The target was a DUF6378 domain-containing protein, and its binding site lay on a largely helical surface mixing polar, charged and hydrophobic side chains. The binder was an antibody Fv.

Target sequence: MEVKEILEQREQTHGTFEEQSSISQTLKHTLGKYSYKLTPQQREAMQMIMHKQARILAGDPNVKDHWVDIAGYATLVAKELKE

Starting Fv: VH: QVQLVQSGAEVKKPGASVKVSCKASGYTFGFYSISWVRQAPGQGLEWMGVIISPYNTNYAQKLQGRVTMTTDTSTSTAYMELRSLRSDDTAVYYCARFDWGSLDVWGQGTTVTVSS VL: DIQMTQSPSSLSASVGDRVTITCRASEDILKALSWYQQKPGKAPKLLIYAADRLHTGVPSRFSGSGSGTDFTLTISSLQPEDFATYYCQQGDLDTTFGQGTKLEIK

Backbone model:
Amino acid sequence: MEVKEILEQREQTHGTFEEQSSISQTLKHTLGKYSYKLTPQQREAMQMIMHKQARILAGDPNVKDHWVDIAGYATLVAKELKE
Amino acid sequence: QVQLVQSGAEVKKPGASVKVSCKASGYTFGFYSISWVRQAPGQGLEWMGVIISPYNTNYAQKLQGRVTMTTDTSTSTAYMELRSLRSDDTAVYYCARFDWGSLDVWGQGTTVTVSS
Amino acid sequence: DIQMTQSPSSLSASVGDRVTITCRASEDILKALSWYQQKPGKAPKLLIYAADRLHTGVPSRFSGSGSGTDFTLTISSLQPEDFATYYCQQGDLDTTFGQGTKLEIK
């Protein structure tokens, strides 16, 4: 399979890398002033969630795994929290 | 390990342009933005701007119209071009990874000397 | 447009001293403030982020405090390797640095 064909398939489900980066980094900068509330683990999880949101918006929003991945990162944080 | 490696020193004449490169490794390039900071001899740190995405840059007002920041995502490289150089642009130019409001990883610096 | 004012511009202190450096923002930046150490001929290095959190590998004698407009960097027991210039930085959309504080060790 040619690299070009692989990249075109990814663009259909994920959007271009540049578009994903633009959306996710814009979100991160917007939220940055309040990031002091987050632990390093929470910062990592939120960064990954924003990347998945960017893939949804830049690509195909009906790709199930994007939504499953968001739930996964949120669950990883929730597991470490206390009642 | 996260690393930013910059291009080598430059000597320029007034009126010329300089383009400094910053190659990132050890992380996913699109997950972080790149800021540029310069430091004239004996002076403090001066923020030049940040490239958030190819379509979203924020430049220091003092440098508006003279600076352009770009990225090449295929090579994980950021660029800063400063045009219409003057002697007071003589400085060390740093790239730094911007993460959640902090500059957590810095390049080694690129000395640009502007002299006639 | 946020101005960051450091105080003092320079100071001298002895090994073992407790040193404080202050940084004032011209408007409320919550805790979006970082501190950097720079030694001659080297790139700056991040010490403190989010006003009061130690960056990985930074000795525990460094600490930060503050929120809003007034921030402090403290070195609890000064060591010879702490001779450097220290900068504060606000990390909102328009990043700005303080003018720096040069720490000389007697």

Numbering is sequential along each chain; binder residues carry VH or VL, and all others are the target's. Initially, VH covered Gln25, Lys28 and His29, VL lay over Lys33 to Tyr36, and both reached Arg43. All structures and outcomes here were predicted by computation, and none was checked experimentally.

## Trial 1: VH Y32S and VL Y49F

This variant was predicted to bind less well than the starting design. VH Tyr32 had grazed Gln25, Lys28 and Gln47, whereas serine reached only Gln25. VL Phe49 still lay against Arg43. These small contact changes did not clearly explain the loss.

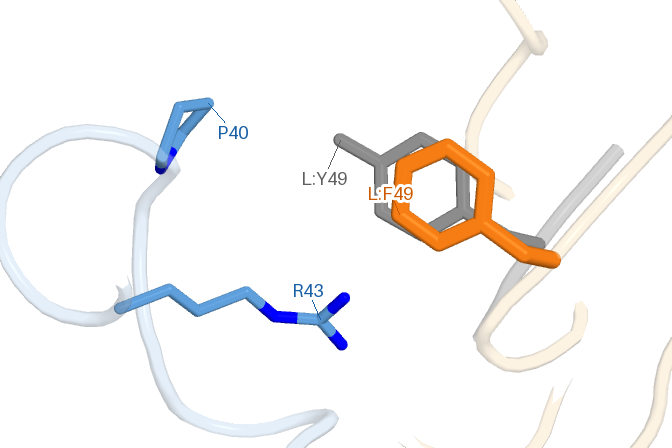
VL Y49F near Pro40 and Arg43, with the old side chain gray, the new one orange and target residues blue. Here and below, any dashes link polar atoms that lie close in one sampled model; only those that persist from model to model count as bonds in the text.

## Trial 2: VH F98Y

With F98Y, the binder was expected to engage the target about as before. Either ring rested against His29, and the added hydroxyl found no target partner. The starting Fv remained the working design.

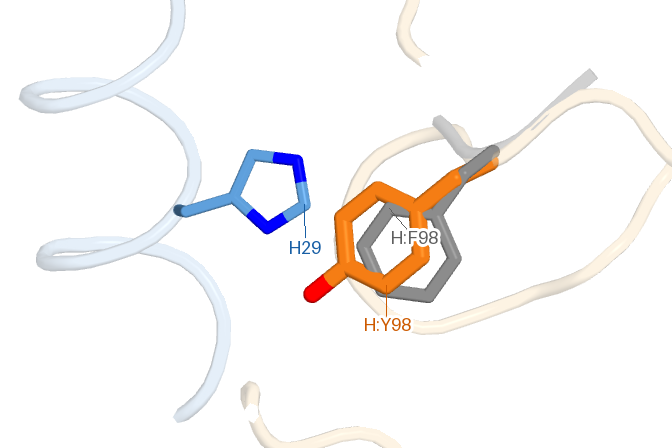
VH F98Y beside His29.

## Trial 3: VH S53G and VH S102E

These mutations produced a predicted gain in binding, and both were carried forward. VH Ser102 had made no stable contact, but glutamate formed a salt bridge with Arg43. Glycine gave up VH Ser53's hydrogen bond to Ser22, while neighboring VH Gly30 and VH Pro54 engaged Ser21, and VH Ser33 gained a hydrogen bond to Gln25. Charge pairing and a closer loop fit may both have helped.

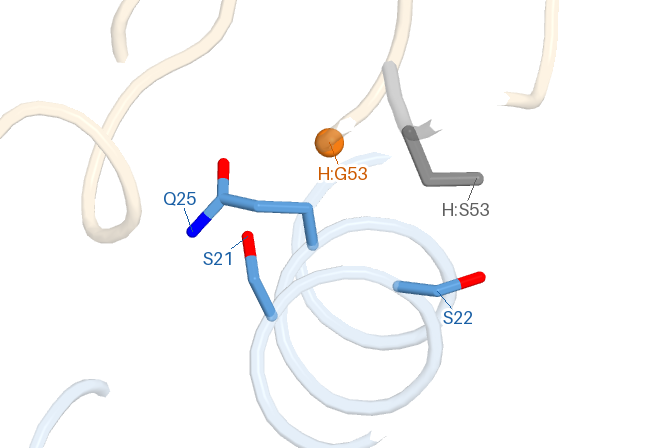
VH S53G near Ser21, Ser22 and Gln25.

## Trial 4: VH F31T and VL Y49P

Computationally, this variant bound less favorably than the working design. VH Thr31 kept the backbone hydrogen bond to Gln25 but lost phenylalanine's packing against Met48 and His51. VL Pro49 no longer held Arg43. Removing either aromatic surface could have been costly.

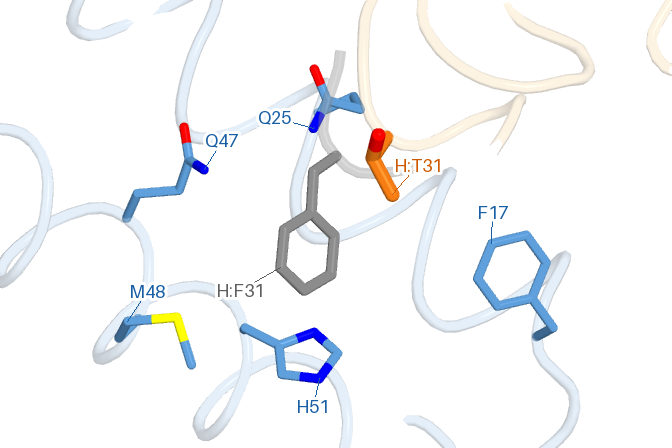
VH F31T with Gln25, Met48 and His51.

## Trial 5: VH N56D and VL R53H

The pair was a predicted loss for binding. VH Asp56 dropped asparagine's hydrogen bond to Ser22. VL Arg53 had hydrogen-bonded to the backbone of Tyr36 and Leu38, whereas the shorter histidine only brushed Tyr36. Removing a positive charge near Arg43 apparently did not compensate.

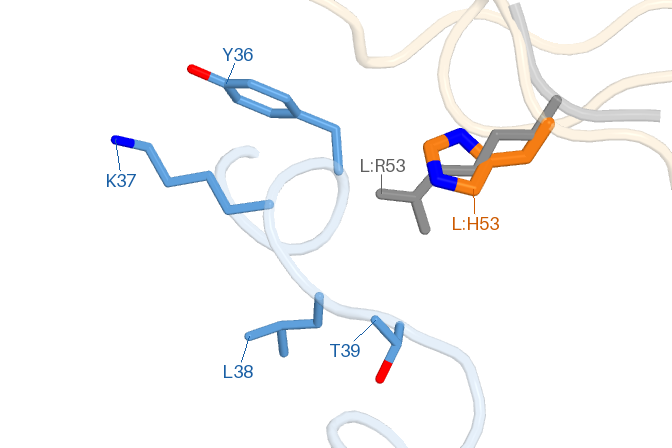
VL R53H near Tyr36 and Leu38.

## Trial 6: VH G53A and VL D92Y

This variant was expected to be less able to bind. VL Tyr92 made fuller contact with Lys33 than aspartate had, though without a complementary charge. With VH Ala53, the neighboring Ser21 and Gln25 contacts gained in trial 3 disappeared. Even a methyl group may have crowded the loop, although its effect was not isolated.

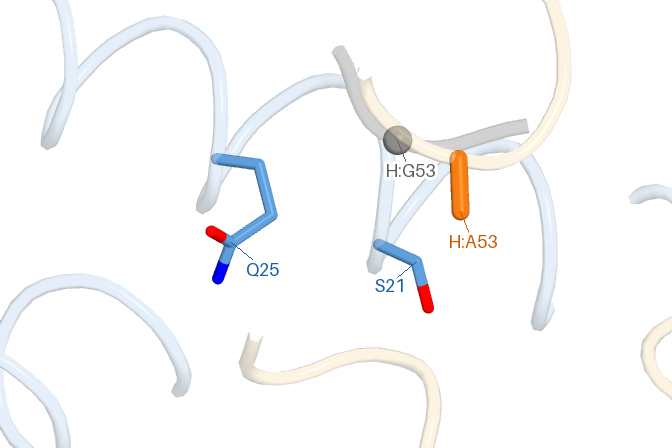
VH G53A near Ser21 and Gln25.

## Trial 7: VH D99T and VL Y49W

Predicted binding stayed about the same, and neither mutation was kept. VH Thr99 lost aspartate's salt bridge to Lys28, while the larger VL Trp49 covered Pro40 as well as Arg43. The extra packing may have offset the missing charge pair.

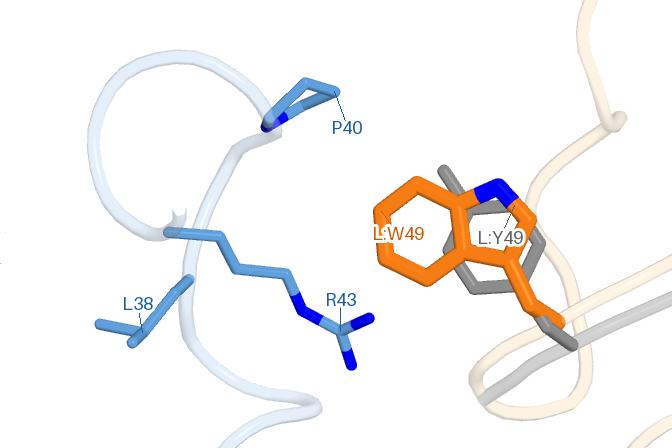
VL Y49W beside Pro40 and Arg43.

## Trial 8: VL D52E

D52E produced no appreciable change in modelled binding. Neither acidic side chain made a lasting target contact, so the extra length seemed to offer nothing.

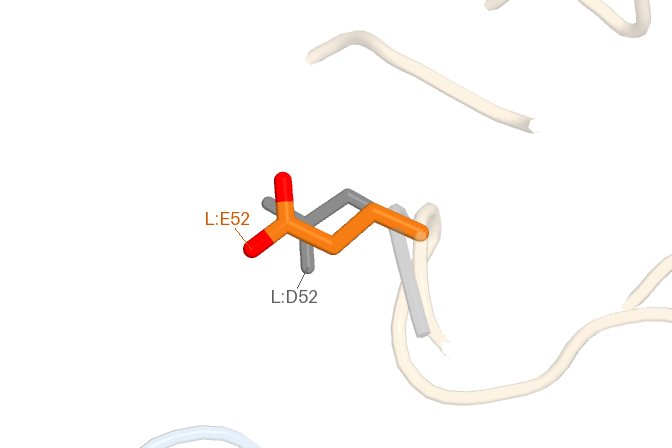
VL D52E, with no target residue close enough to draw.

## Trial 9: VH W100E and VH E102S

In the prediction, this variant bound far less favorably, and it could not be placed reliably on the target. VH Trp100 had nestled among Lys28, Ser35, Arg43 and Met50, and VH Glu102 had paired with Arg43. Because the starting design had docked with VH Ser102, losing the large tryptophan ring was the likelier cause, though the new contacts were unknown.

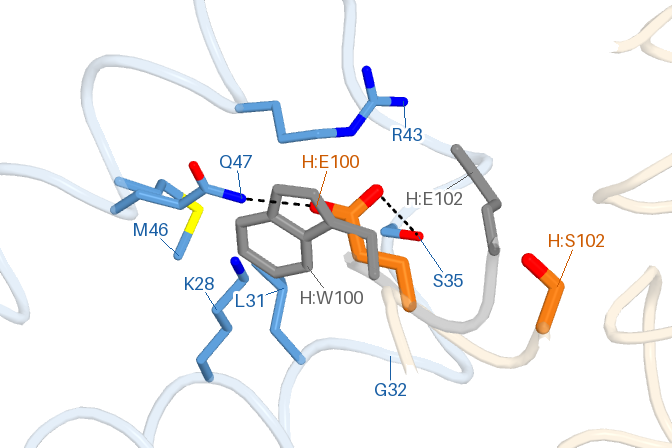
VH W100E and VH E102S near Lys28, Ser35 and Arg43.

## Trial 10: VH F31K and VH I52F

These mutations were a predicted setback for binding. VH Phe52 added Thr26 to isoleucine's contacts with Gln25 and His29. VH Lys31, like threonine earlier, kept its backbone bond to Gln25 but abandoned Met48 and His51. That patch probably preferred a hydrophobic ring, although neither replacement was tried alone.

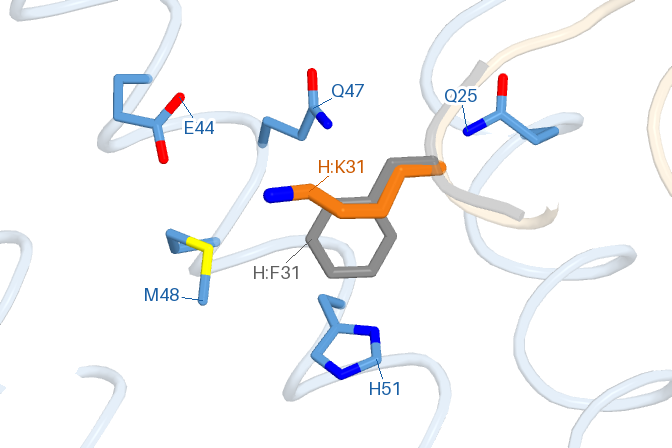
VH F31K with Gln25, Met48 and His51.

## Trial 11: VL R53K and VL L93S

This variant was expected to bind about as well as the working design. VL Lys53 retained the hydrogen bond to the Tyr36 backbone but not that to Leu38, and VL Ser93 lost leucine's contact with His29. Both losses seemed tolerable here, but neither mutation was kept.

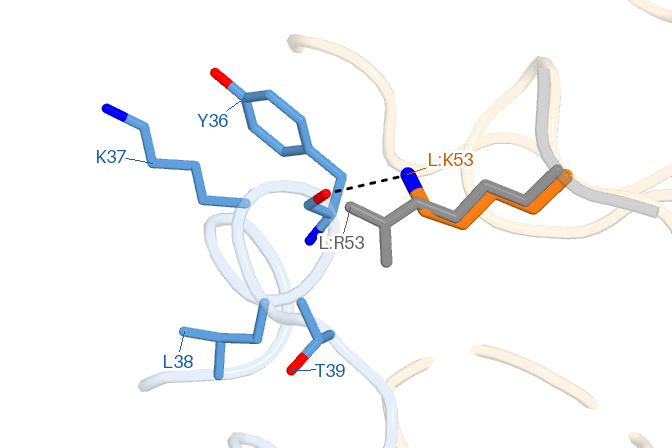
VL R53K near Tyr36 and Leu38.

## Trial 12: VL L93W

With L93W, modelled binding was essentially unchanged. Tryptophan lay against His29 as leucine had, while VH Ser33 lost its hydrogen bond to that residue. The extra bulk brought no evident benefit, and leucine stayed.

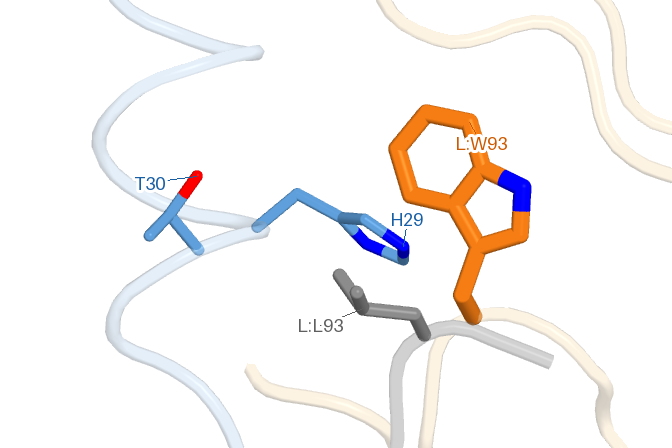
VL L93W beside His29 and Thr30.

## Trial 13: VH Y32H and VH F98L

Together these produced no net change in predicted binding and were set aside. VH His32 remained at the fringe of Gln25 and Lys28. VH Leu98 preserved the packing against His29, suggesting that this contact did not require an aromatic ring.

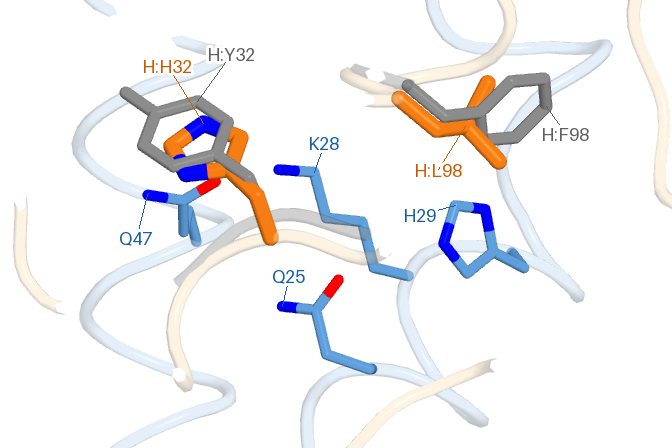
VH Y32H and VH F98L near Gln25, Lys28 and His29.

## Trial 14: VH I52N

Computationally, the I52N binder bound more favorably, and it became the working design. Asparagine kept isoleucine's contacts with Gln25 and His29, added Thr26, and hydrogen-bonded to His29. VH Ser33 lost hydrogen bonds to Gln25 and His29, but VH Tyr55 gained contacts with Glu19 and Ser22. Phenylalanine had also reached Thr26, so the amide's hydrogen bonding probably mattered more than reach.

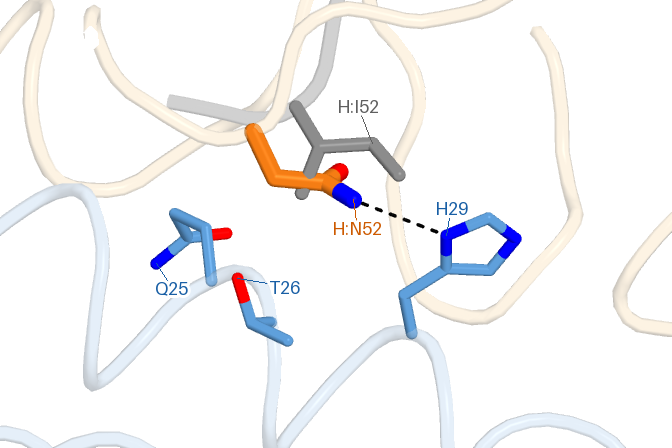
VH I52N with Gln25, Thr26 and His29.

## Trial 15: VL L93W

On the updated working design, L93W was a large predicted loss for binding. Tryptophan still touched His29, but the backbone hydrogen bond that VL Leu93 had by then formed with it vanished. VH Asn52 also lost Thr26, and VH Tyr55 lost Glu18 and Glu19. A mutation that had been neutral in trial 12 apparently disturbed the new arrangement around His29.

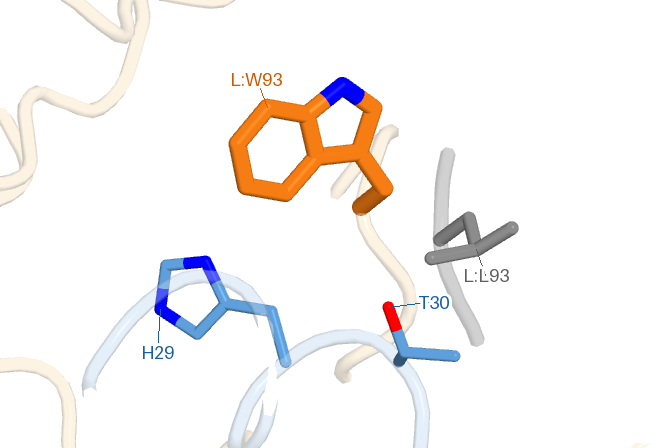
VL L93W near His29 and Thr30 in the VH Asn52 background.

## Trial 16: VH Y55L and VH G101T

This variant was predicted to be better able to bind, and both mutations were kept. VH Leu55 gave up tyrosine's contact with Glu18 but held Glu19 and Ser22. VH Thr101 met Gly32, where glycine had made no stable contact, plausibly filling a gap. Backbone hydrogen bonds also shifted, with VH Gly30, VH Tyr32 and VH Gly53 now engaging Gln25. The two mutations' contributions could not be separated.

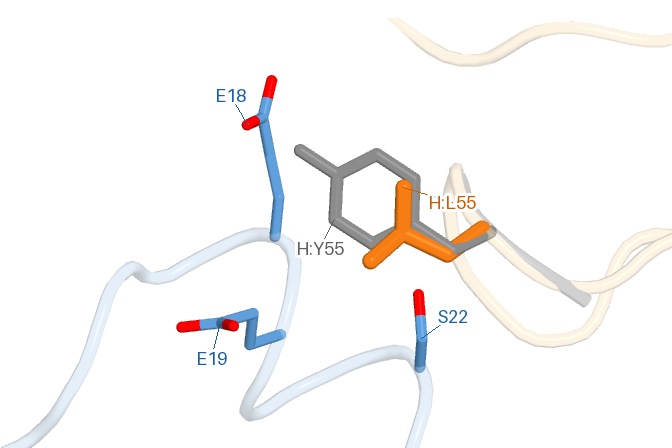
VH Y55L near Glu18, Glu19 and Ser22.

## The resulting design

The best design combined VH I52N, S53G, Y55L, G101T and S102E with an unchanged VL. It was predicted to bind far better than the starting Fv, with moderate confidence in the modelled interface.

Final Fv: VH: QVQLVQSGAEVKKPGASVKVSCKASGYTFGFYSISWVRQAPGQGLEWMGVINGPLNTNYAQKLQGRVTMTTDTSTSTAYMELRSLRSDDTAVYYCARFDWTELDVWGQGTTVTVSS VL: DIQMTQSPSSLSASVGDRVTITCRASEDILKALSWYQQKPGKAPKLLIYAADRLHTGVPSRFSGSGSGTDFTLTISSLQPEDFATYYCQQGDLDTTFGQGTKLEIK

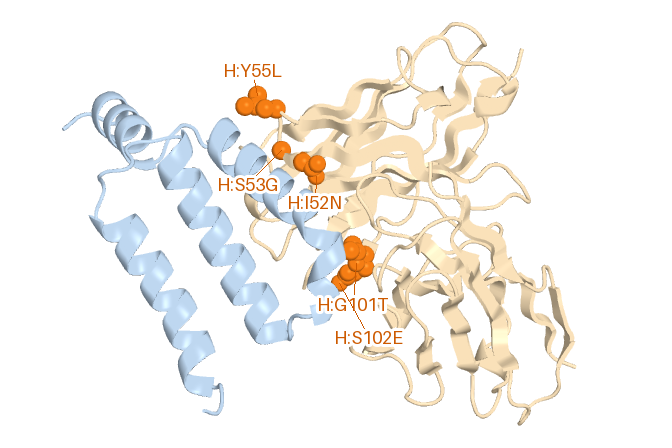
The final complex, with the target pale blue, the binder pale orange and the changed side chains as orange spheres.

## What the target wanted

The predictions favored large hydrophobic rings at VH Trp100, near Met50 and Arg43, and at VH Phe31, against Met48 and His51. Along the helix bearing Gln25 and His29, they favored a compact hydrogen-bonding amide at VH 52, glycine at VH 53 and leucine at VH 55. The best design also placed threonine at VH 101 against Gly32 and acidic side chains opposite Lys28, Lys33 and Arg43. An aromatic ring at VL 49 and a long basic side chain at VL 53 appeared to suit the surface from Tyr36 to Arg43.

The predictions argued against stripping the aromatic anchors, adding a side chain at VH 53, removing hydrogen-bond donors at VH 56 and VL 53 together, or placing tryptophan at VL 93 alongside VH Asn52. Most of these preferences came from paired mutations, so the evidence was clearest for VH Asn52 and its dependence on the residue at VL 93.